# Nanobody substitutions against bacterial 8-oxo-dGTP diphosphatase

The target is bacterial 8-oxo-dGTP diphosphatase: MSSSLPTITVVAGLIRQADHWLVCQRRRDAAFALKWEFPGGKVKPGEALQDSLRRELHEELGIDTDIGPERYRTRHHYPEQYTVELIFFDVMVFRGAPQNHVFEQIRWVPLSVLPTLDFLEGDAELIAFLGTAQEPQPSHE

The starting nanobody, numbered sequentially along its chain, is: QLQLVESGGGLVQAGGSMRLSCAASRNIRYSALGWHRQAPGKQRELVAKIDSSGTYYADSVKGRFTISRDNTKNTVYLQMNSLKVEDTAVYYCAAEIPYAKETYWGQGTQVTVSS

Predicted starting complex, target first:
């Protein structure tokens, strides 16, 4: 097997209740401190994507989730380091109330607030996509 | 596998300066890089961090410590000035892949500040 730089698959949940998304702020002692993100993490070898996301959401937020359809996917190539494939799933059905197990804070925010938060740079494409894709009629006020 | 090796620690008098280095076995251009420390009987704490969003310093070291990186040498540095006895600790280099939330740690280097 010839050596090549690794590809890392990361799944994240777009957890939605009505018109609000659950967004999470990284701890002040974490890398990219205080940046906002959608909850998720690295897919383990041999693990199905939806199973990985369900596991991560349980670990981070204490909820049991039904993972919906893939909403957005992108790849980031880091020359001489790795490639990261980011895969975002809709999550609209869950059991329990989200609890903050690992973040500085968690918030439910409407779509209009997403672009005002200081997200990880790689999430900017997703946020722009959400803002132009299937936004309901209120955005025309 | 990414490996991190710290160097530059040792004994220094209070008020002195010291520079720590952390050599990475692989390119670190896109990684978040940081220094943490653990004093005897205390929890490990973040001291300084550098990534694409900027730099961070713990309040206890602001104005005295400076983190920097040299991507051509795969090295991150911590310049420590005006050292205090309270800065005595084992200092650990860390690198993180933000999307994967994996942290790579060095073995640590001892810094001892004597009065």
């Amino acid at each position: 097997m010839s050596s090549s730089l690794p590809t890392i698959t990361v799944v994240a949940g777009l957890i939605r209740q009505a018109d609000h998304w659950l967004v999470c702020q990284r701890r002040r002692d974490a890398a990219f401190a205080l940046k906002w993100e959608f909850p998720g993490g690295k897919v383990k070898p041999g693990e199905a994507l939806q199973d990985s996301l369900r596991r991560e959401l349980h670990e981070e937020l204490g909820i049991d989730t039904d993972i919906g359809p893939e909403r957005y996917r992108t790849r980031h190539h880091y020359p001489e380091q790795y490639t990261v494939e980011l895969i975002f799933f809709d999550v609209m059905v869950f059991r329990g109330a989200p609890q903050n197990h690992v973040f500085e804070q968690i918030r439910w925010v409407p779509l209009s607030v997403l672009p005002t938060l200081d997200f990880l740079e790689g999430d900017a494409e997703l946020i722009a996509f959400l803002g132009t894709a299937q936004e309901p009629q209120p955005s025309h006020e | 596998q990414l490996q991190l090796v710290e160097s530059g620690g040792g004994l220094v008098q209070a008020g002195g300066s010291m520079r720590l280095s952390c050599a990475a076995s692989r390119n670190i251009r896109y990684s978040a890089l940081g220094w943490h420390r653990q004093a005897p009987g205390k929890q490990r704490e973040l001291v300084a961090k550098i990534d694409s969003s900027g730099t961070y310093y713990a309040d206890s070291v602001k104005g005295r410590f400076t983190i920097s990186r040299d991507n051509t040498k795969n090295t991150v540095y911590l310049q420590m000035n005006s050292l205090k006895v309270e800065d005595t600790a084992v200092y650990y280099c860390a690198a993180e892949i933000p999307y994967a939330k994996e942290t790579y740690w060095g073995q640590g280097t001892q810094v001892t500040v004597s009065s």

Every structure and every change in binding here comes from prediction, not measurement.

## Alanine 100 to proline

The predicted effect of alanine 100 to proline on binding is favorable. In the binder's CDR3 loop, Ala100 rests against target Lys42. Proline keeps that contact and reaches target Ile8 and Val10, while binder Tyr99 gains hydrogen bonds to target Tyr82 and Asp123. Added nonpolar packing and a stiffer loop may outweigh the losses, which include binder Glu96's salt bridge to target Arg26. This candidate becomes the working design.

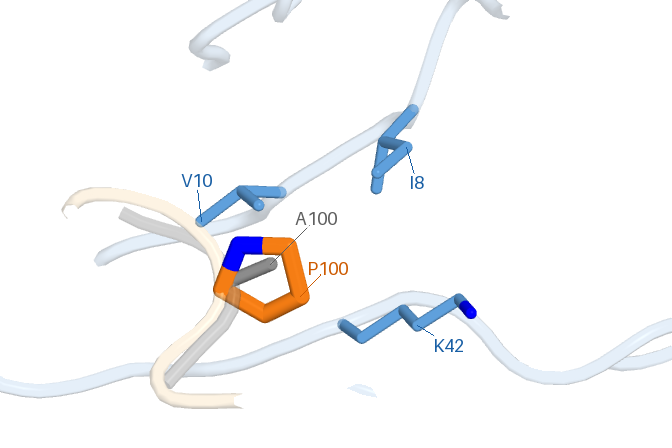
Alanine 100 to proline, with the old side chain gray, the new one orange, and target Ile8, Val10 and Lys42 blue. Only one of the repeated predictions is pictured each time, with dashes for its possible hydrogen bonds; the description keeps to bonds found in a majority of the models.

## Isoleucine 97 to leucine

Isoleucine 97 to leucine gives a better predicted binder. Both side chains pack against target Tyr82, but leucine branches farther from the backbone, which may let CDR3 settle more comfortably. Elsewhere, binder Asn27 gains hydrogen bonds with target Glu80 and Gln81, although binder Pro100 leaves target Val10. Leucine is kept.

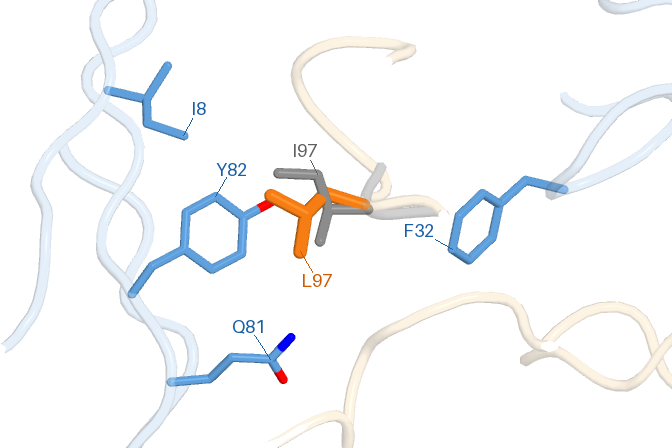
Isoleucine 97 to leucine, with target Ile8, Phe32, Gln81 and Tyr82.

## Lysine 101 to glutamate

Relative to the working design, lysine 101 to glutamate is predicted to bind worse. This CDR3 lysine forms salt bridges with target Glu37 and Glu60. Glutamate pairs with target Arg26 instead, apparently a poor trade that also brings negative charge near acidic residues. Lysine stays.

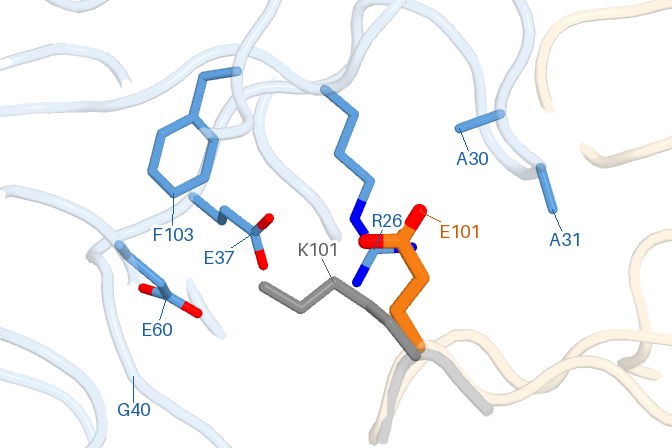
Lysine 101 to glutamate, with target Arg26, Glu37 and Glu60.

## Arginine 29 to serine and serine 52 to glutamate

The computed effect of arginine 29 to serine with serine 52 to glutamate is strongly unfavorable. Beforehand, Arg29 in CDR1 hydrogen-bonds through its backbone to target Gln81, and Ser52 in CDR2 only grazes target Phe32 and Lys35. The candidate cannot be placed reliably, so contacts cannot explain the loss or assign it to either substitution. Both are dropped.

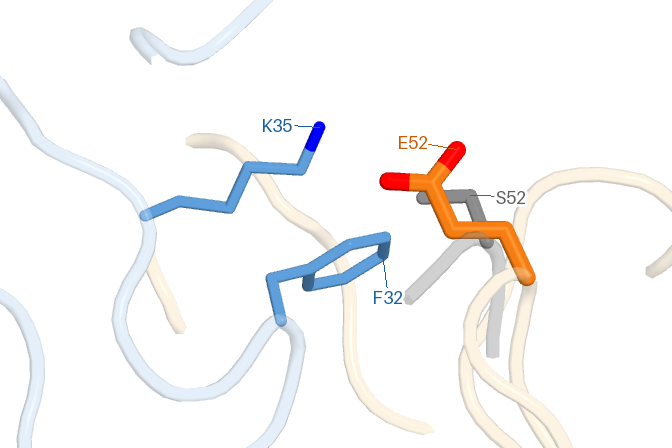
Serine 52 to glutamate, with target Phe32 and Lys35.

## Lysine 101 to proline

Lysine 101 to proline makes a worse predicted binder. Proline loses the salt bridges to target Glu37 and Glu60 and scarcely reaches target Arg26. Since both neutral and acidic replacements fall short, the positive charge probably matters, and lysine remains.

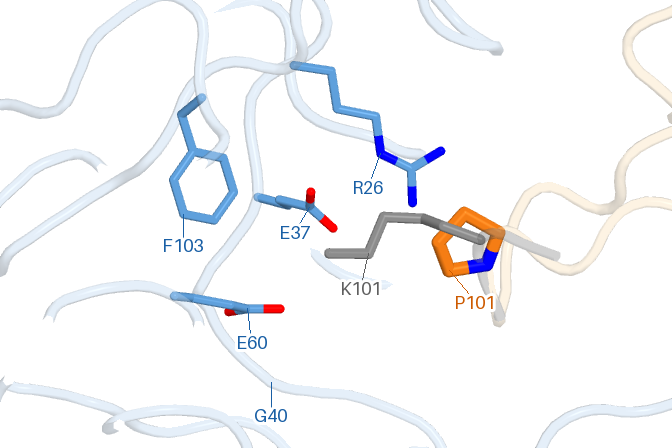
Lysine 101 to proline, with target Arg26, Glu37 and Glu60.

## Tyrosine 30 to isoleucine

Compared with the working design, tyrosine 30 to isoleucine is expected to bind far worse. This CDR1 tyrosine lies against target Tyr78, Pro79 and Gln81. Isoleucine picks up target Tyr82 but loses Pro79 and the backbone hydrogen bond to Gln81. A flat ring may fit this surface better than a branched chain. Isoleucine is set aside.

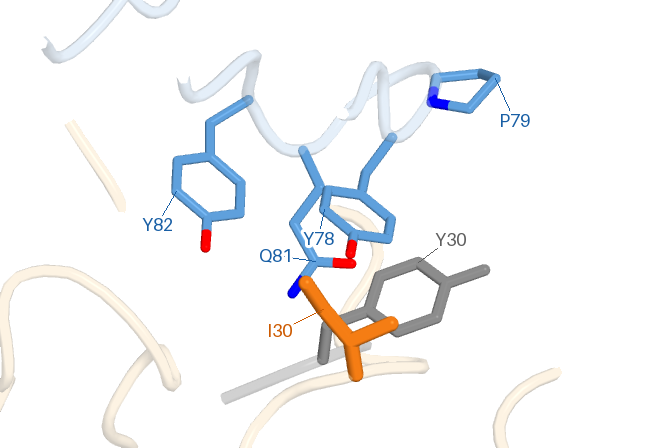
Tyrosine 30 to isoleucine, with target Tyr78, Pro79, Gln81 and Tyr82.

## Tyrosine 30 to phenylalanine and alanine 32 to serine

The predicted effect of tyrosine 30 to phenylalanine with alanine 32 to serine is strongly favorable. Phenylalanine preserves tyrosine's contacts, and serine, also in CDR1, sits against target Ala31 and Phe32 as alanine does. Binder Ser53 gains packing against target Phe32, but that hardly explains so large a gain. This candidate alone cannot divide the credit, and both substitutions are carried forward.

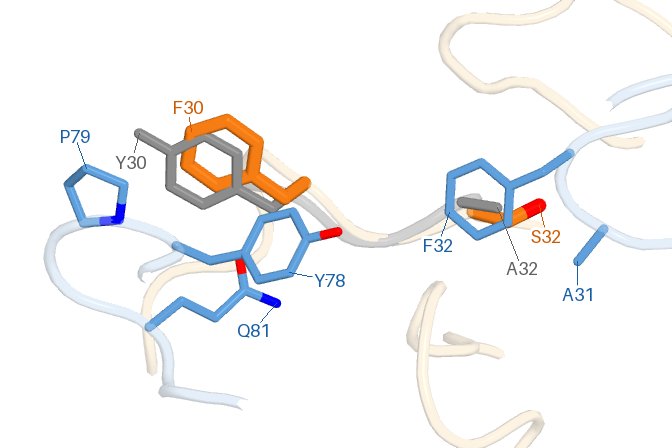
Tyrosine 30 to phenylalanine and alanine 32 to serine, with target Ala31, Phe32, Tyr78, Pro79 and Gln81.

## Lysine 49 to methionine

Lysine 49 to methionine yields a better modelled binder. This CDR2 position gives up a hydrogen bond to the backbone of target Ala30 but still packs against target Ala30 and Ala31. Methionine plausibly covers these small nonpolar residues without the cost of partly burying a charge. It joins the working design.

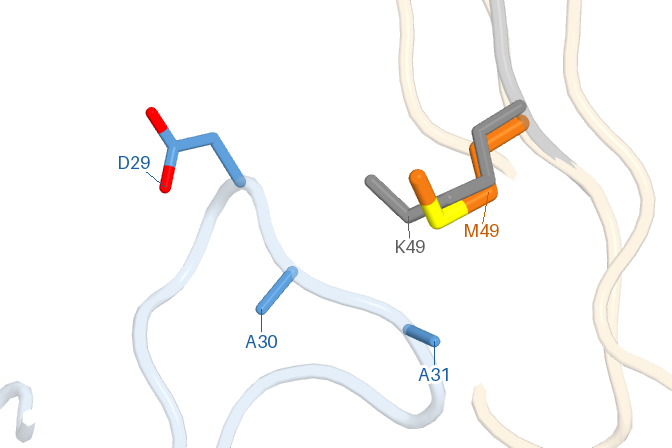
Lysine 49 to methionine, with target Asp29, Ala30 and Ala31.

## Asparagine 27 to tyrosine and serine 53 to aspartate

Against the working design, asparagine 27 to tyrosine with serine 53 to aspartate is predicted to bind far worse. In CDR1, tyrosine loses asparagine's hydrogen bond to the target Glu80 backbone. In CDR2, aspartate gains a salt bridge to target Lys35 but surrenders serine's packing against target Phe32 and hydrogen bond to the Ala33 backbone. Either substitution could be responsible, and neither is kept.

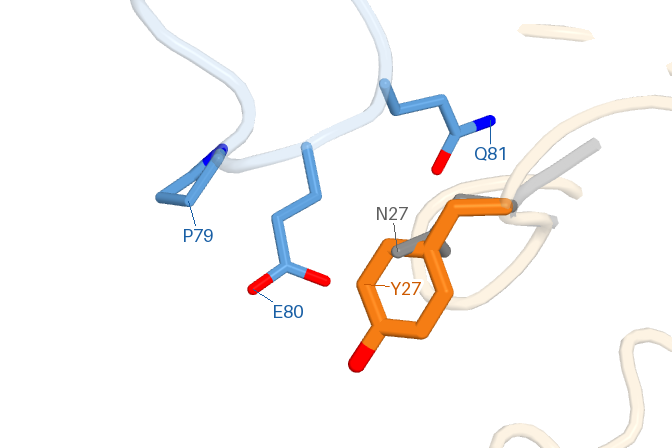
Asparagine 27 to tyrosine, with target Pro79, Glu80 and Gln81.

## Glutamate 96 to tyrosine

The computed effect of glutamate 96 to tyrosine is strongly unfavorable. Either CDR3 residue touches target Ala31, but with tyrosine, binder Asp51 loses packing against target Phe32, and binder Asn27 loses hydrogen bonds with target Glu80 and Gln81. The bulky ring may displace the other loops. Glutamate stays.

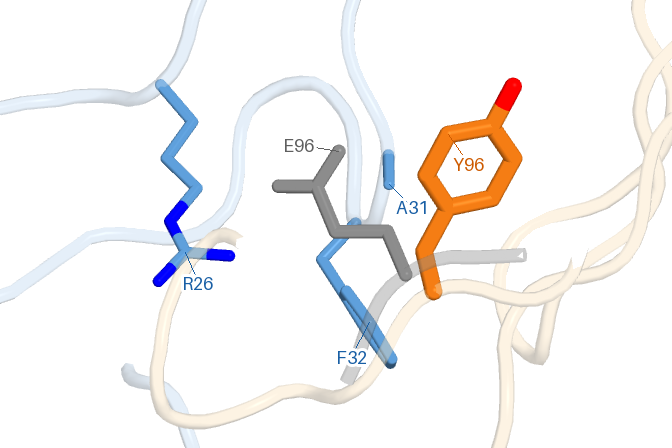
Glutamate 96 to tyrosine, with target Arg26, Ala31 and Phe32.

## Tyrosine 99 to glycine

Tyrosine 99 to glycine produces a far worse predicted binder. This CDR3 tyrosine nestles among target Val10, Val84, Leu86 and Leu120 and hydrogen-bonds to target Gly122 and Asp123. Glycine merely brushes target Val10 and Tyr82, presumably leaving a hydrophobic pocket empty and the loop looser. Tyrosine is retained.

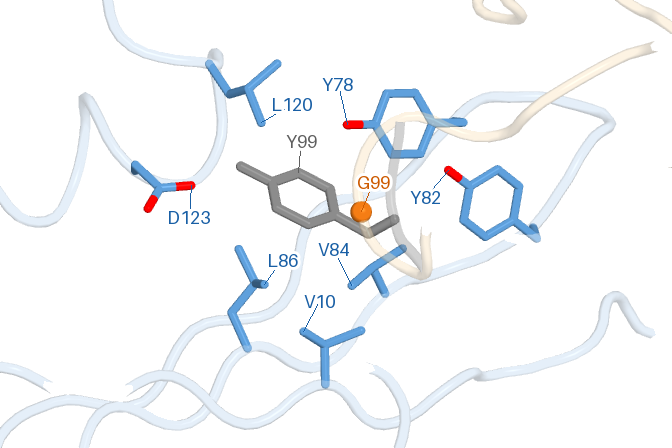
Tyrosine 99 to glycine, with target Val10, Val84, Leu86, Leu120 and Asp123.

## Serine 53 to phenylalanine

Relative to the working design, serine 53 to phenylalanine is expected to bind far worse. The ring contacts target Phe32 and Lys35 but cannot make serine's hydrogen bond to the target Ala33 backbone. A small hydroxyl seems to suit this spot better than extra bulk, and serine remains.

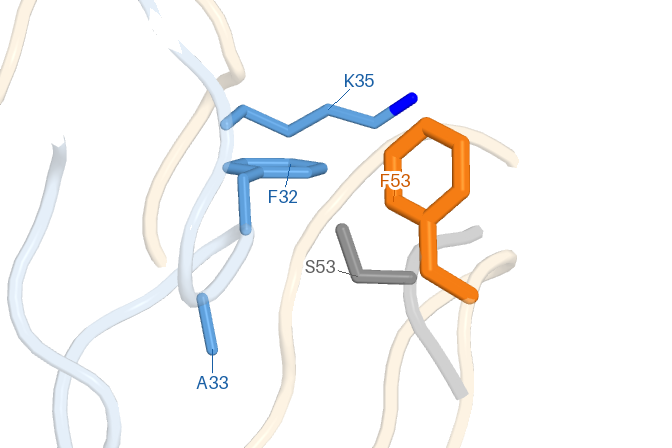
Serine 53 to phenylalanine, with target Phe32, Ala33 and Lys35.

## Aspartate 51 to methionine

The predicted effect of aspartate 51 to methionine is strongly unfavorable. This CDR2 aspartate touches target Phe32 and hydrogen-bonds to its backbone. Methionine is a poor hydrogen-bond partner, but the candidate has no trustworthy modelled complex, so that explanation is tentative. Aspartate stays.

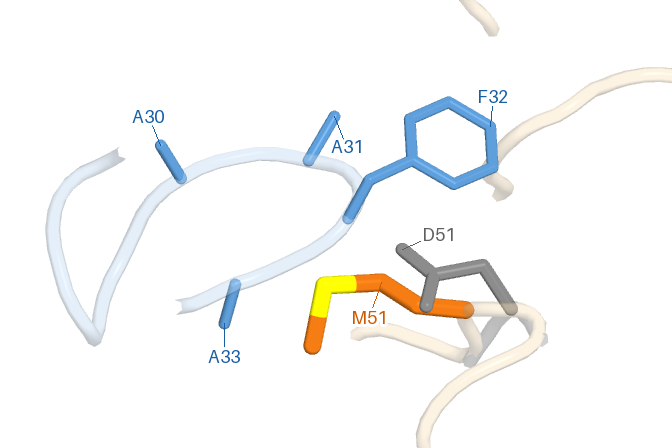
Aspartate 51 to methionine, overlaid on the working design's pose, with target Ala30, Ala31, Phe32 and Ala33.

## Glutamate 96 to tyrosine and glutamate 102 to aspartate

Glutamate 96 to tyrosine with glutamate 102 to aspartate gives a far worse predicted binder. The shorter CDR3 acid keeps the salt bridge to target Lys42, and tyrosine still touches target Ala31, but binder Asp51 loses its hold on target Phe32. Tyr96 is damaging alone and could account for the result, leaving aspartate's effect unknown. Both are dropped.

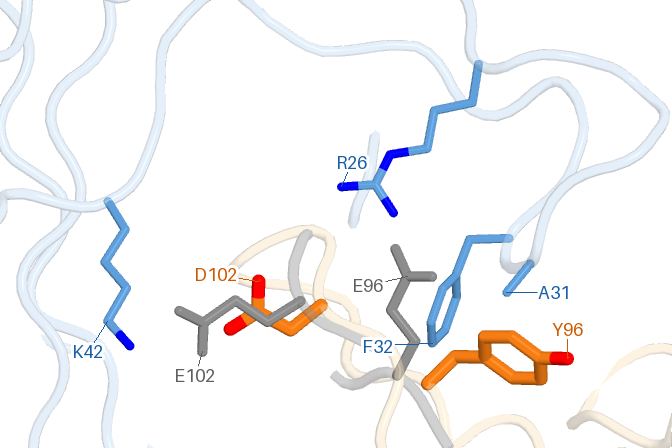
Glutamate 96 to tyrosine and glutamate 102 to aspartate, with target Arg26, Ala31, Phe32 and Lys42.

## Arginine 29 to glycine and serine 53 to leucine

Compared with the working design, arginine 29 to glycine with serine 53 to leucine is predicted to bind far worse. No dependable pose emerges. Glycine might loosen the backbone that bonds to target Gln81, and leucine lacks the hydroxyl that meets target Ala33, but their effects cannot be separated. Neither is adopted.

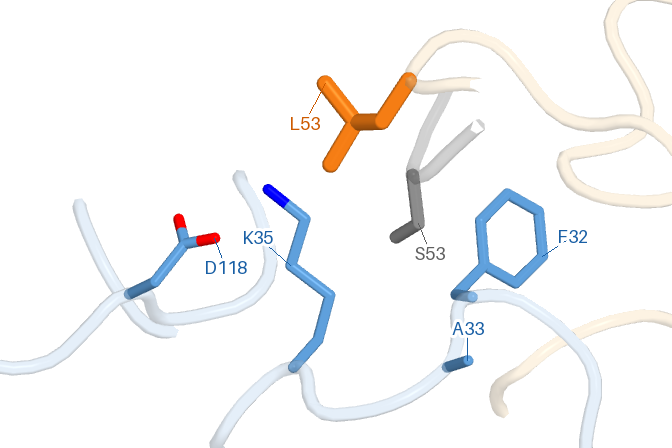
Serine 53 to leucine, overlaid on the working design's pose, with target Phe32, Ala33 and Lys35.

## Phenylalanine 30 to tyrosine

The predicted effect of phenylalanine 30 to tyrosine is about neutral. Both rings make the same contacts with target Tyr78, Pro79 and Gln81, so the hydroxyl appears dispensable. This suggests that binder Ser32 supplies most of the earlier paired gain, although its contacts do not show why. Phenylalanine stays.

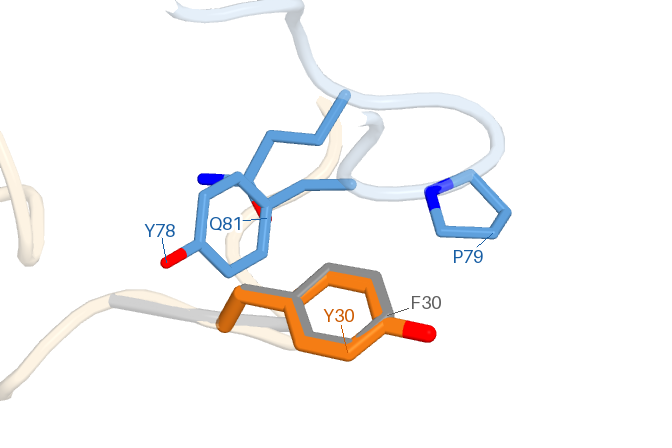
Phenylalanine 30 to tyrosine, with target Tyr78, Pro79 and Gln81.

## The final design

The best design overall carries Phe30, Ser32, Met49, Leu97 and Pro100 and is predicted to bind far better than the start: QLQLVESGGGLVQAGGSMRLSCAASRNIRFSSLGWHRQAPGKQRELVAMIDSSGTYYADSVKGRFTISRDNTKNTVYLQMNSLKVEDTAVYYCAAELPYPKETYWGQGTQVTVSS

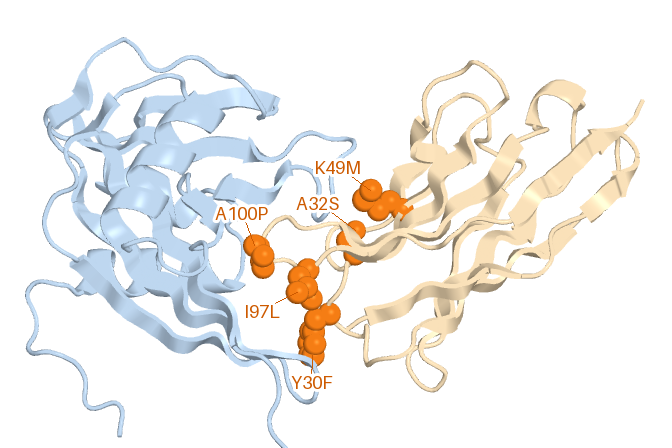
The final complex, with the target pale blue, the binder pale orange, and side chains that differ from the start as orange spheres.

## What this target wants from a binder

In CDR3, the predictions favor Tyr99 to fill a hydrophobic pocket and hydrogen-bond beside it, and Lys101 to pair with target Glu37 and Glu60. Binder Leu97 and Pro100 supply nonpolar packing, while an acid at position 102 meets target Lys42.

In CDR1, they favor an aromatic ring at position 30 and probably serine at 32. In CDR2, they favor uncharged methionine at 49, with the short polar Asp51 and Ser53 bonding to the target's backbone.

The predictions disfavor bulky replacements at binder positions 51, 53 and 96, losing the ring at 30 or 99, and removing the positive charge at 101. Binder positions 27 and 29 change only in paired substitutions, so their individual needs remain uncertain.